Shaping a nanobody against a LexA family protein

The target is a LexA family protein from Pseudomonadaceae, possibly just one domain of it. The site approached by the nanobody combines hydrophobic side chains on strands with loops rich in proline, glycine and charged residues.

Target sequence: MLTQLPHLSLSQIPLPLQLCKLKAGFPSPALDYVEDRLTLNDVVKLDPRYCYLCQIDGDSMIDFGIHPGDVAVISRKEPARPGKIVVISIDGQNTLKLLSEDDHGPVLLAGNSAYKPIRPGDGEEWVFHGVLIACTRLF

Starting nanobody sequence: QLQLVESGGGLVQAGGSMRLSCAASGSISGYYMGWHRQAPGKQRELVAAIRGGRTTYDDSVKGRFTISRDNTKNTVYLQMNSLKVEDTAVYYCARGLFDNWDLNAYWGQGTQVTVSS

Here is the predicted structure of the unmutated complex.
Amino acid sequence: MLTQLPHLSLSQIPLPLQLCKLKAGFPSPALDYVEDRLTLNDVVKLDPRYCYLCQIDGDSMIDFGIHPGDVAVISRKEPARPGKIVVISIDGQNTLKLLSEDDHGPVLLAGNSAYKPIRPGDGEEWVFHGVLIACTRLF
Amino acid sequence: QLQLVESGGGLVQAGGSMRLSCAASGSISGYYMGWHRQAPGKQRELVAAIRGGRTTYDDSVKGRFTISRDNTKNTVYLQMNSLKVEDTAVYYCARGLFDNWDLNAYWGQGTQVTVSS
Repeated sequence: MLTQLPHLSLSQIPLPLQLCKLKAGFPSPALDYVEDRLTLNDVVKLDPRYCYLCQIDGDSMIDFGIHPGDVAVISRKEPARPGKIVVISIDGQNTLKLLSEDDHGPVLLAGNSAYKPIRPGDGEEWVFHGVLIACTRLF
Repeated sequence: QLQLVESGGGLVQAGGSMRLSCAASGSISGYYMGWHRQAPGKQRELVAAIRGGRTTYDDSVKGRFTISRDNTKNTVYLQMNSLKVEDTAVYYCARGLFDNWDLNAYWGQGTQVTVSS
């Protein structure tokens, strides 16, 4: 289950990319050796013309590291192909699934063994709403 | 990558018949398969679609065109009867997971159908 968050237009401030691993403590004076300055939108490849945010509600994708409360970045521009995680409506209810295929055609998979694979049924309408391209979590 | 190859197009007199074929390099089972056409100066339009046992036709071709498929040969057909000059177009085969035919569909290169009076 997904809840679409309001789209906000915010000013973006580029942030330095650290060149060292963070194990403990504070950043070193090596901040003067920043190779790139990136906005968070650059890091997650967000394009506000084609992207929107959704909050994850449920555990069907936990095997992919997607947990309840996470904020997913969804692209309407990215093509739905096998191997992509897609936002799809099935009978009017939005869900997040791994798109796959086999000898019997397309199949939608959860990232949780408690959920069964879904195949297109007669009269069942699948409506595409975008491809998951990033997932963020606040602690 | 999936390839779709159309064949069977050509020149035909008005009132005649023609059968188009679309051979897919992968499975078509469970997907929407469709024929679209684009006449000169016009936008590409859906002509016929099939998924499972369900077919859909544009009103201008109902009763004249029949879409069918053979999942074991990964091939889709368009039987066109009672052809009219206005049916002249490039005909494209498409495979779609969803009923939107642009971003997520695979497209063939097209085959020309010309109907002469």

Residues are numbered sequentially along each chain, not by an antibody scheme. Every structure here is computed, and every binding outcome is inferred from those models rather than measured.

At the start, the binder's CDR3 rests L97 against target L99 and P106, and F98 against target I88, W126 and F128. Binder L103, N104 and Y106 follow the target loop from K77 to R81. In CDR1, Y31 hydrogen-bonds to target E101, and in CDR2, R51 bonds to the backbone of target E124. Substitutions are always in the binder, and each variant is made from and compared with the working design, meaning the best so far.

Problem: Is the pair G52→M and G53→S expected to be affinity-enhancing or affinity-reducing?

Solution: Expected to be enhancing. Neither CDR2 glycine holds a lasting contact, whereas M52 lies along target P120, G121 and D122, and S53 hydrogen-bonds to that aspartate. Engaging this loop probably helps, though the credit cannot be divided. Both substitutions enter the working design.

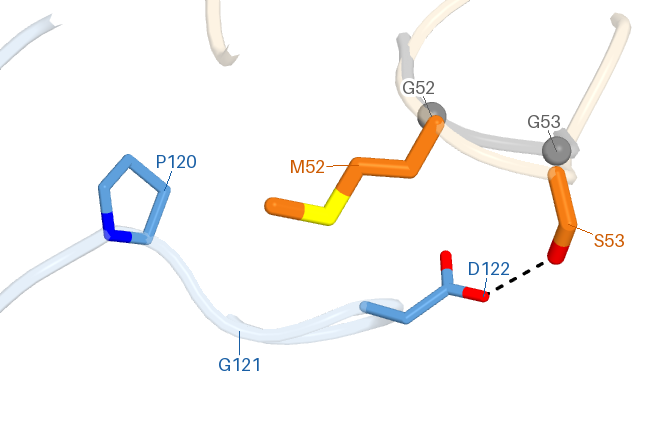
G52→M and G53→S beside target P120, G121 and D122, with old side chains in gray, new ones in orange and target residues in blue. In every panel, a dashed line is a polar contact in that particular model; the text counts only contacts that most of the models share.

Problem: Which direction does the predicted affinity move with D102→E?

Solution: Sharply upward. Neither acid at this CDR3 position keeps contact with the target, so the effect seems indirect. Binder F98 takes over from L97 in touching target L99, while binder D99 meets target V127 and bonds to the backbone of target F128. The longer side chain may let CDR3 settle differently. E102 is carried forward.

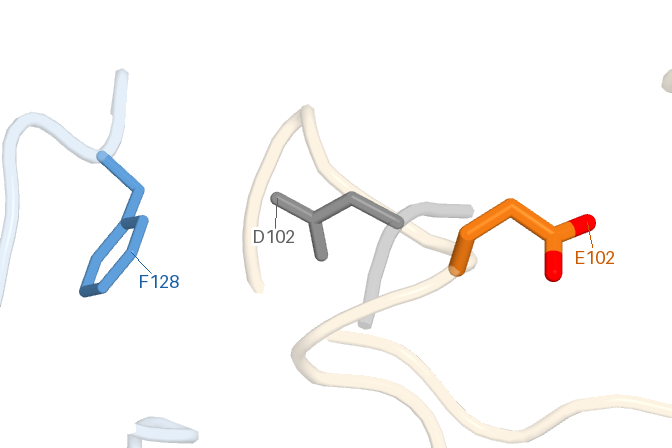
D102→E, shown with target F128.

Problem: How would you characterise the impact of M52→G with D99→G on the bound state?

Solution: The modelled bound state is greatly destabilised. In CDR2, position 52 lets go of target G121 and D122. In CDR3, G99 trades the aspartate's contacts with target V127 and F128 for a backbone hydrogen bond with target W126. Lost packing and added flexibility could both contribute, and the pair is dropped.

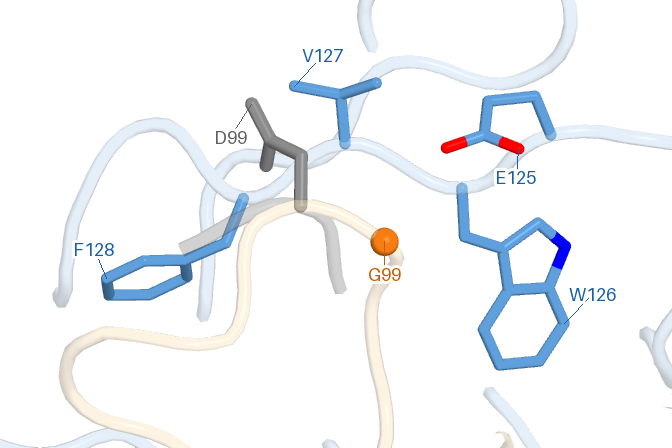
D99→G near target E125, W126, V127 and F128.

Problem: In what direction, if any, would R95→K with L103→K move binding?

Solution: Steeply downward, by prediction. Binder R95 forms a salt bridge with target E101 that lysine fails to keep, despite sharing its charge. Also in CDR3, L103 nestles among target K77, E78, P79 and F128, while K103 only bonds to the backbone of target R76. Either loss may matter, and neither lysine is kept.

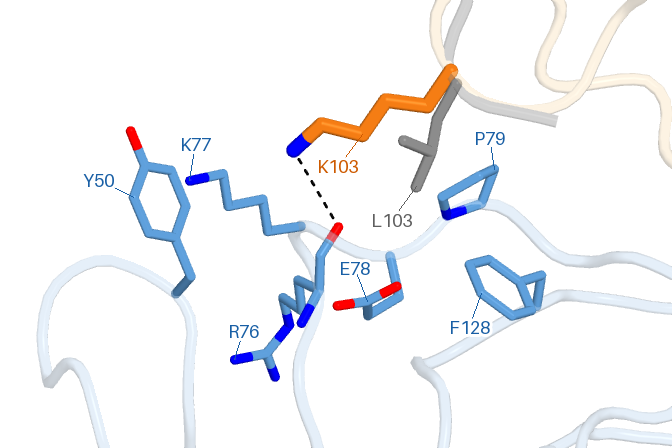
L103→K with target R76, K77, E78, P79 and F128.

Problem: What's the verdict on L97→F?

Solution: Favourable: predicted binding improves. By now the CDR3 leucine touches target P106 and W126, whereas phenylalanine spans target P82, L99, E101 and P106. A flat ring plausibly fills this largely nonpolar patch better, outweighing the hydrogen bonds that binder R51 and D99 lose to the target backbone. F97 joins the working design.

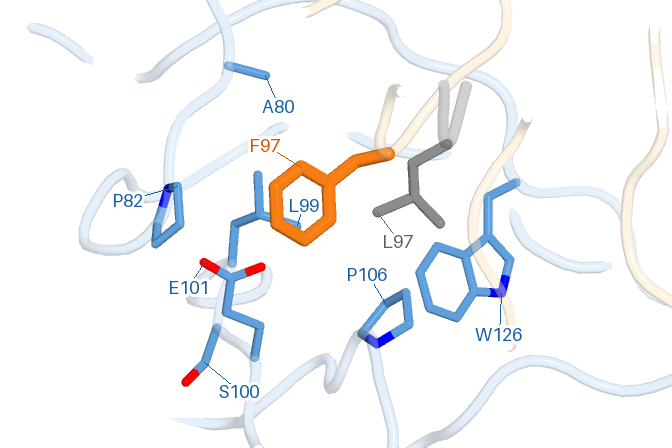
L97→F among target P82, L99, E101, P106 and W126.

Problem: Is the S27→V variant likely to gain or lose affinity?

Solution: Likely neither; predicted affinity holds about level. The CDR1 serine grazes target D103, H104 and G105, and valine leans on target D103. A nonpolar group presumably earns little against an acidic loop residue. S27 stays.

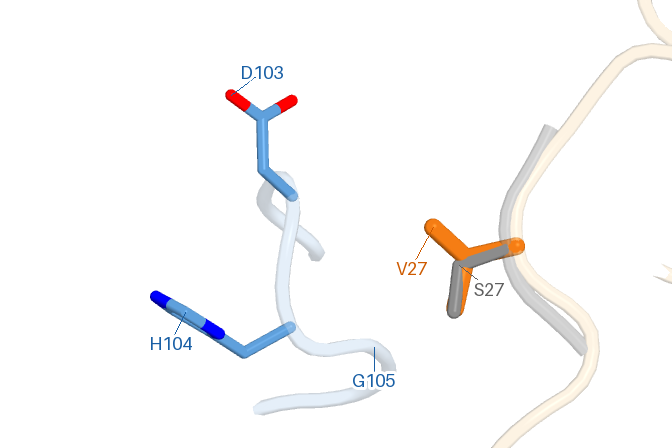
S27→V beside target D103, H104 and G105.

Problem: Is F98→D expected to enhance or reduce affinity?

Solution: Expected to reduce it. This CDR3 ring sits among target A80, I88, L99, W126 and F128. Of these, aspartate keeps only F128, adding a hydrogen bond to its backbone. That seems poor compensation for putting a small, charged group in a hydrophobic pocket, and F98 stays.

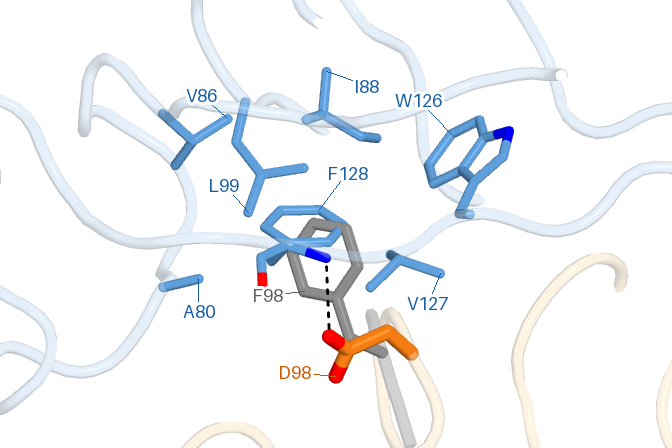
F98→D among target A80, I88, L99, W126 and F128.

Problem: Which way does affinity move with F98→Y and N104→H together?

Solution: Far downward in the prediction. Y98 retains target A80 and F128 but loses target I88, L99 and W126. Further along CDR3, H104 keeps the backbone bond to target R81 but gives up the asparagine's hydrogen bond and packing with target A80. This variant alone cannot apportion the damage, and both substitutions are discarded.

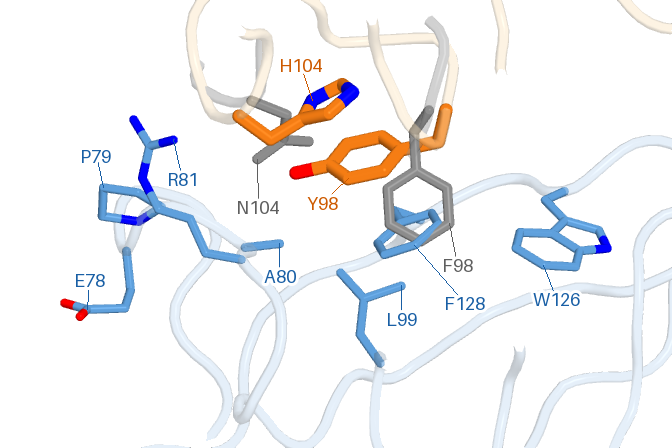
F98→Y and N104→H with target A80, R81, L99, W126 and F128.

Problem: How do Y32→R and N100→P together affect the bound state?

Solution: It is predicted to be destabilised. In CDR1, Y32 hydrogen-bonds to target E125, yet arginine finds no stable partner, despite a charge that might suit that glutamate. In CDR3, P100 still touches target F128, but binder F98 loses target W126 and binder N104 loses its bond to target A80. Proline may reshape the loop, though either substitution could be responsible. Neither is kept.

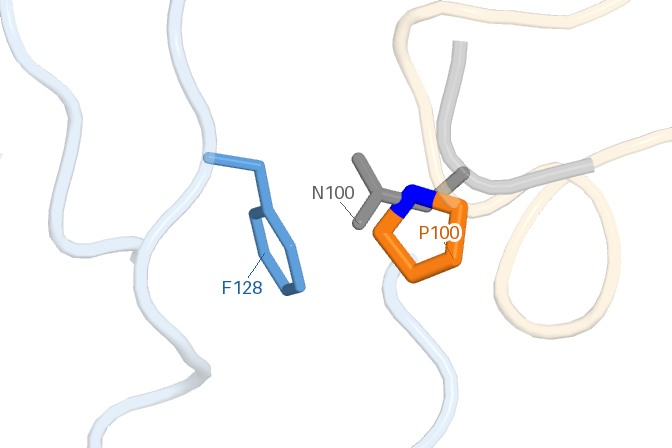
N100→P next to target F128.

Problem: In what direction, if any, would Y32→A move binding?

Solution: Predicted binding moves strongly downward. Alanine cannot make the hydrogen bond to target E125. Binder R51 also loses its bond to target E124, and binder S53 its backbone bond to target D122, suggesting that the tyrosine helps position CDR2 as well. Y32 remains.

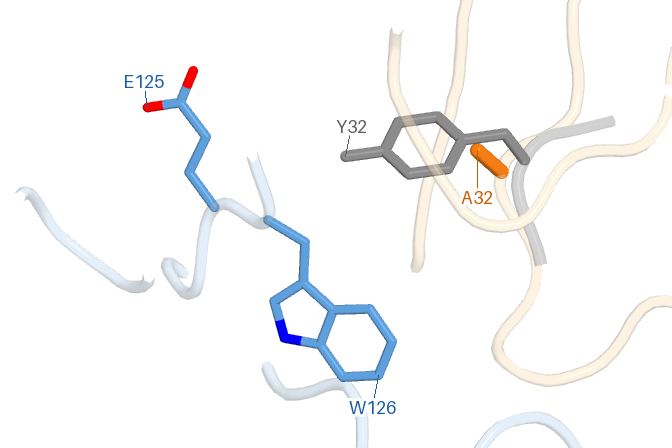
Y32→A beside target E125 and W126.

Problem: What's the verdict on F97→V?

Solution: Unfavourable, with weaker predicted binding. Valine keeps target L99 and P106 and picks up target W126, but no longer reaches target P82 or E101. Its neighbour F98 also loses target L99. The short, branched side chain probably underfills the patch, so F97 is retained.

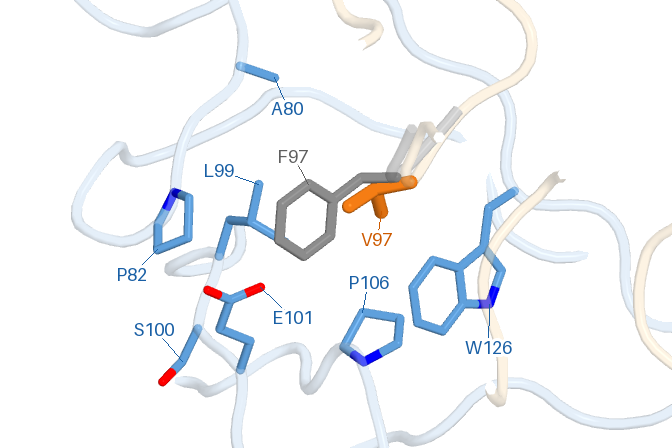
F97→V among target P82, L99, E101, P106 and W126.

Problem: Is the variant with R51→L and M52→Y likely to gain or lose affinity?

Solution: It is predicted to lose affinity. Leucine cannot replace the arginine's hydrogen bond to the backbone of target E124. Y52 covers the same target loop as methionine and adds a bond to the backbone of target P120, but binder S53 loses its backbone bond to target D122. The losses in CDR2 apparently outweigh the gains, although neither substitution is tested alone. Both are dropped.

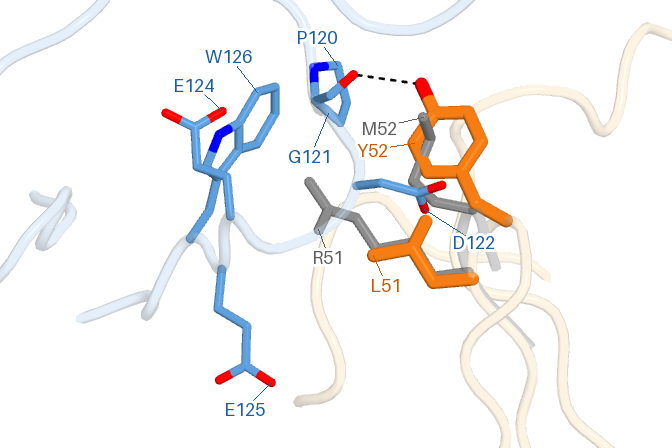
R51→L and M52→Y with target P120, G121, D122 and E124.

Problem: Is A105→G expected to be affinity-enhancing or affinity-reducing?

Solution: Expected to be neither. Both residues merely brush target R81, so this CDR3 methyl group seems to contribute little. The working design keeps A105.

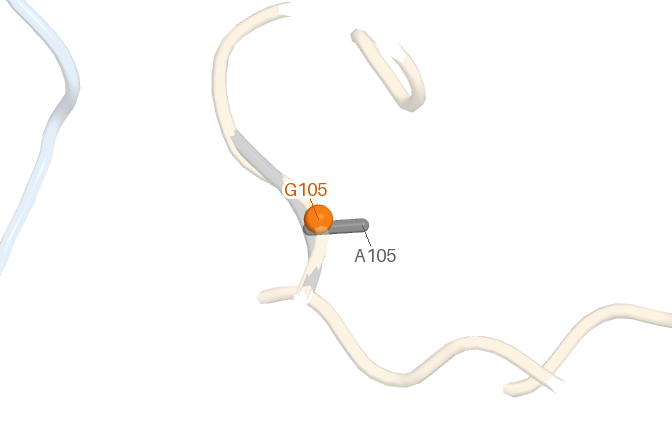
A105→G, with no target residue near enough to be drawn.

Problem: Which direction does affinity move with F97→L and Y106→I?

Solution: The computed affinity falls a long way. L97 returns to target P106 and W126, abandoning target P82, L99 and E101. At the end of CDR3, Y106 both lies against target R81 and hydrogen-bonds to it, while isoleucine does neither. Leucine has already proved the less favoured choice at 97, and losing the tyrosine may add to the cost. The pair is set aside.

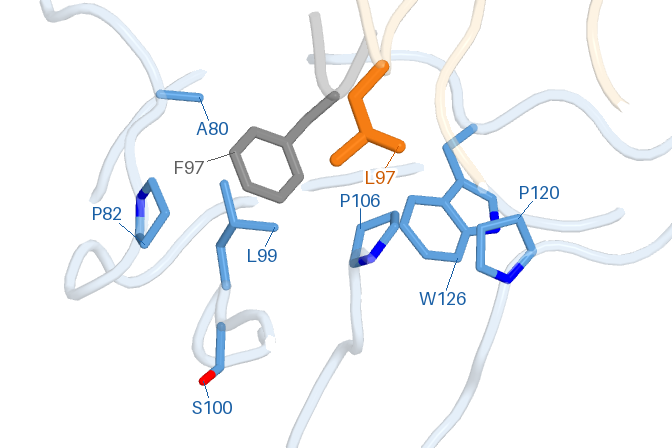
F97→L among target P82, L99, P106 and W126.

Problem: How would you characterise the impact of Y31→I on the bound state?

Solution: The modelled complex is severely destabilised. The CDR1 tyrosine covers target G105 and P106 and hydrogen-bonds to target E101, while isoleucine keeps only the proline contact. This spot appears to suit a flat ring with a polar tip, and Y31 stays.

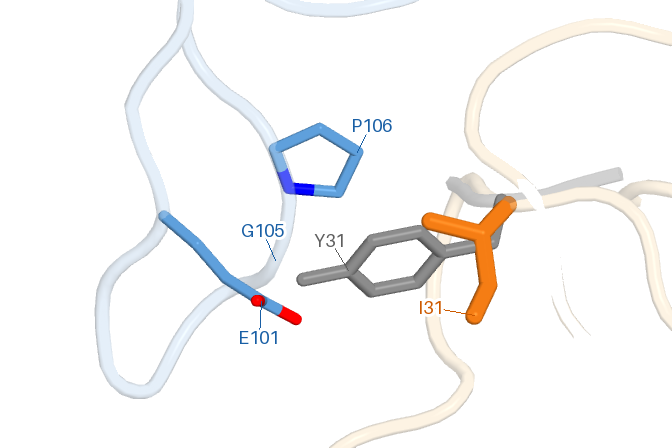
Y31→I beside target E101, G105 and P106.

Problem: In what direction, if any, would F97→W move binding?

Solution: Downward, by prediction. Tryptophan keeps all of phenylalanine's partners and adds target S100, but binder D99 now lies near the like-charged target E125. The larger ring may push CDR3 into a less comfortable position, so touching more residues need not mean fitting better. F97 remains.

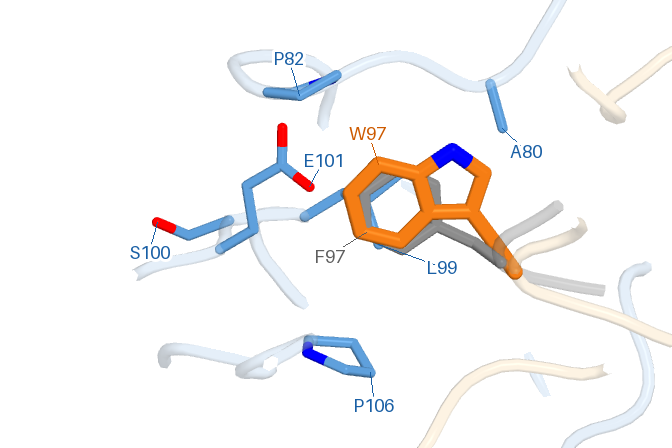
F97→W among target P82, L99, S100, E101 and P106.

Problem: What's the verdict on F98→Y alone?

Solution: Very unfavourable, with much weaker predicted binding. Tyrosine again loses target I88, L99 and W126, and binder L103 slips away from target K77 and P79. The pocket probably has neither room nor a partner for the hydroxyl. This substitution could by itself account for the earlier result with N104→H, and it is rejected.

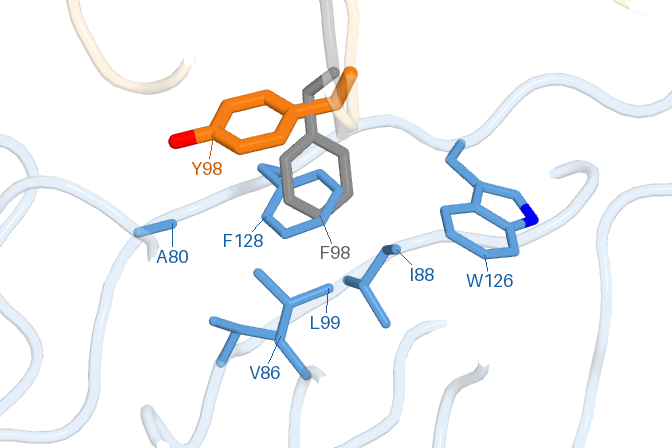
F98→Y among target A80, I88, L99, W126 and F128.

Problem: Is the G30→P variant likely to gain or lose affinity?

Solution: A large loss is predicted. The CDR1 glycine skims target P106 and P120. Proline settles against target P106, while binder D99 comes close to target E125. These contacts hardly explain so large a drop; proline may forbid a backbone shape that CDR1 needs. G30 is kept.

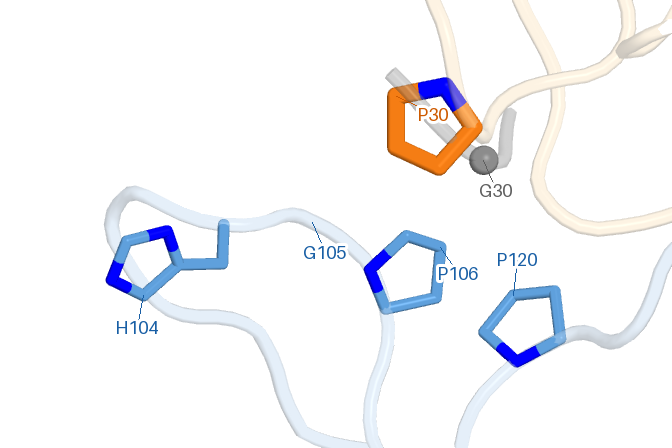
G30→P near target H104, G105, P106 and P120.

The best design overall carries G52→M, G53→S, L97→F and D102→E. It is predicted to bind far better than the starting nanobody, and its interface is modelled with confidence.

Final nanobody sequence: QLQLVESGGGLVQAGGSMRLSCAASGSISGYYMGWHRQAPGKQRELVAAIRMSRTTYDDSVKGRFTISRDNTKNTVYLQMNSLKVEDTAVYYCARGFFDNWELNAYWGQGTQVTVSS

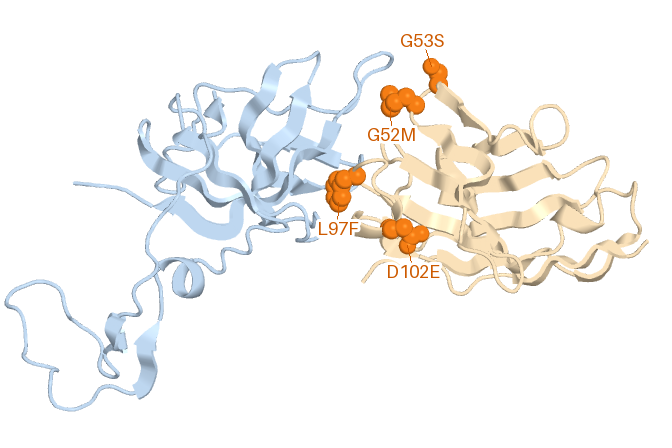
The whole final complex, with the target in pale blue, the binder in pale orange and the side chains that differ from the start as orange spheres.

For this target, the predictions favour a nonpolar centre built on two binder phenylalanines. F98 occupies the pocket lined by target A80, I88, L99, W126 and F128, while F97 covers target P82, L99, E101 and P106 and fares better than leucine, valine or tryptophan. Around them, the models favour tyrosines at binder positions 31 and 32, bonding to target E101 and E125, and the M52 and S53 pair along the target loop from P120 to D122. Glutamate is strongly preferred to aspartate at binder position 102, apparently for indirect reasons. Binder R51, R95, L103 and Y106 also look worth keeping for their polar bonds and packing, though that evidence comes only from paired substitutions.

The predictions argue against a charge or hydroxyl at binder position 98, a smaller or larger side chain at 97, removal of either CDR1 tyrosine, and proline at 30. Binder positions 27 and 105, on the fringe of the interface, tolerate the small changes tried but offer no predicted gain.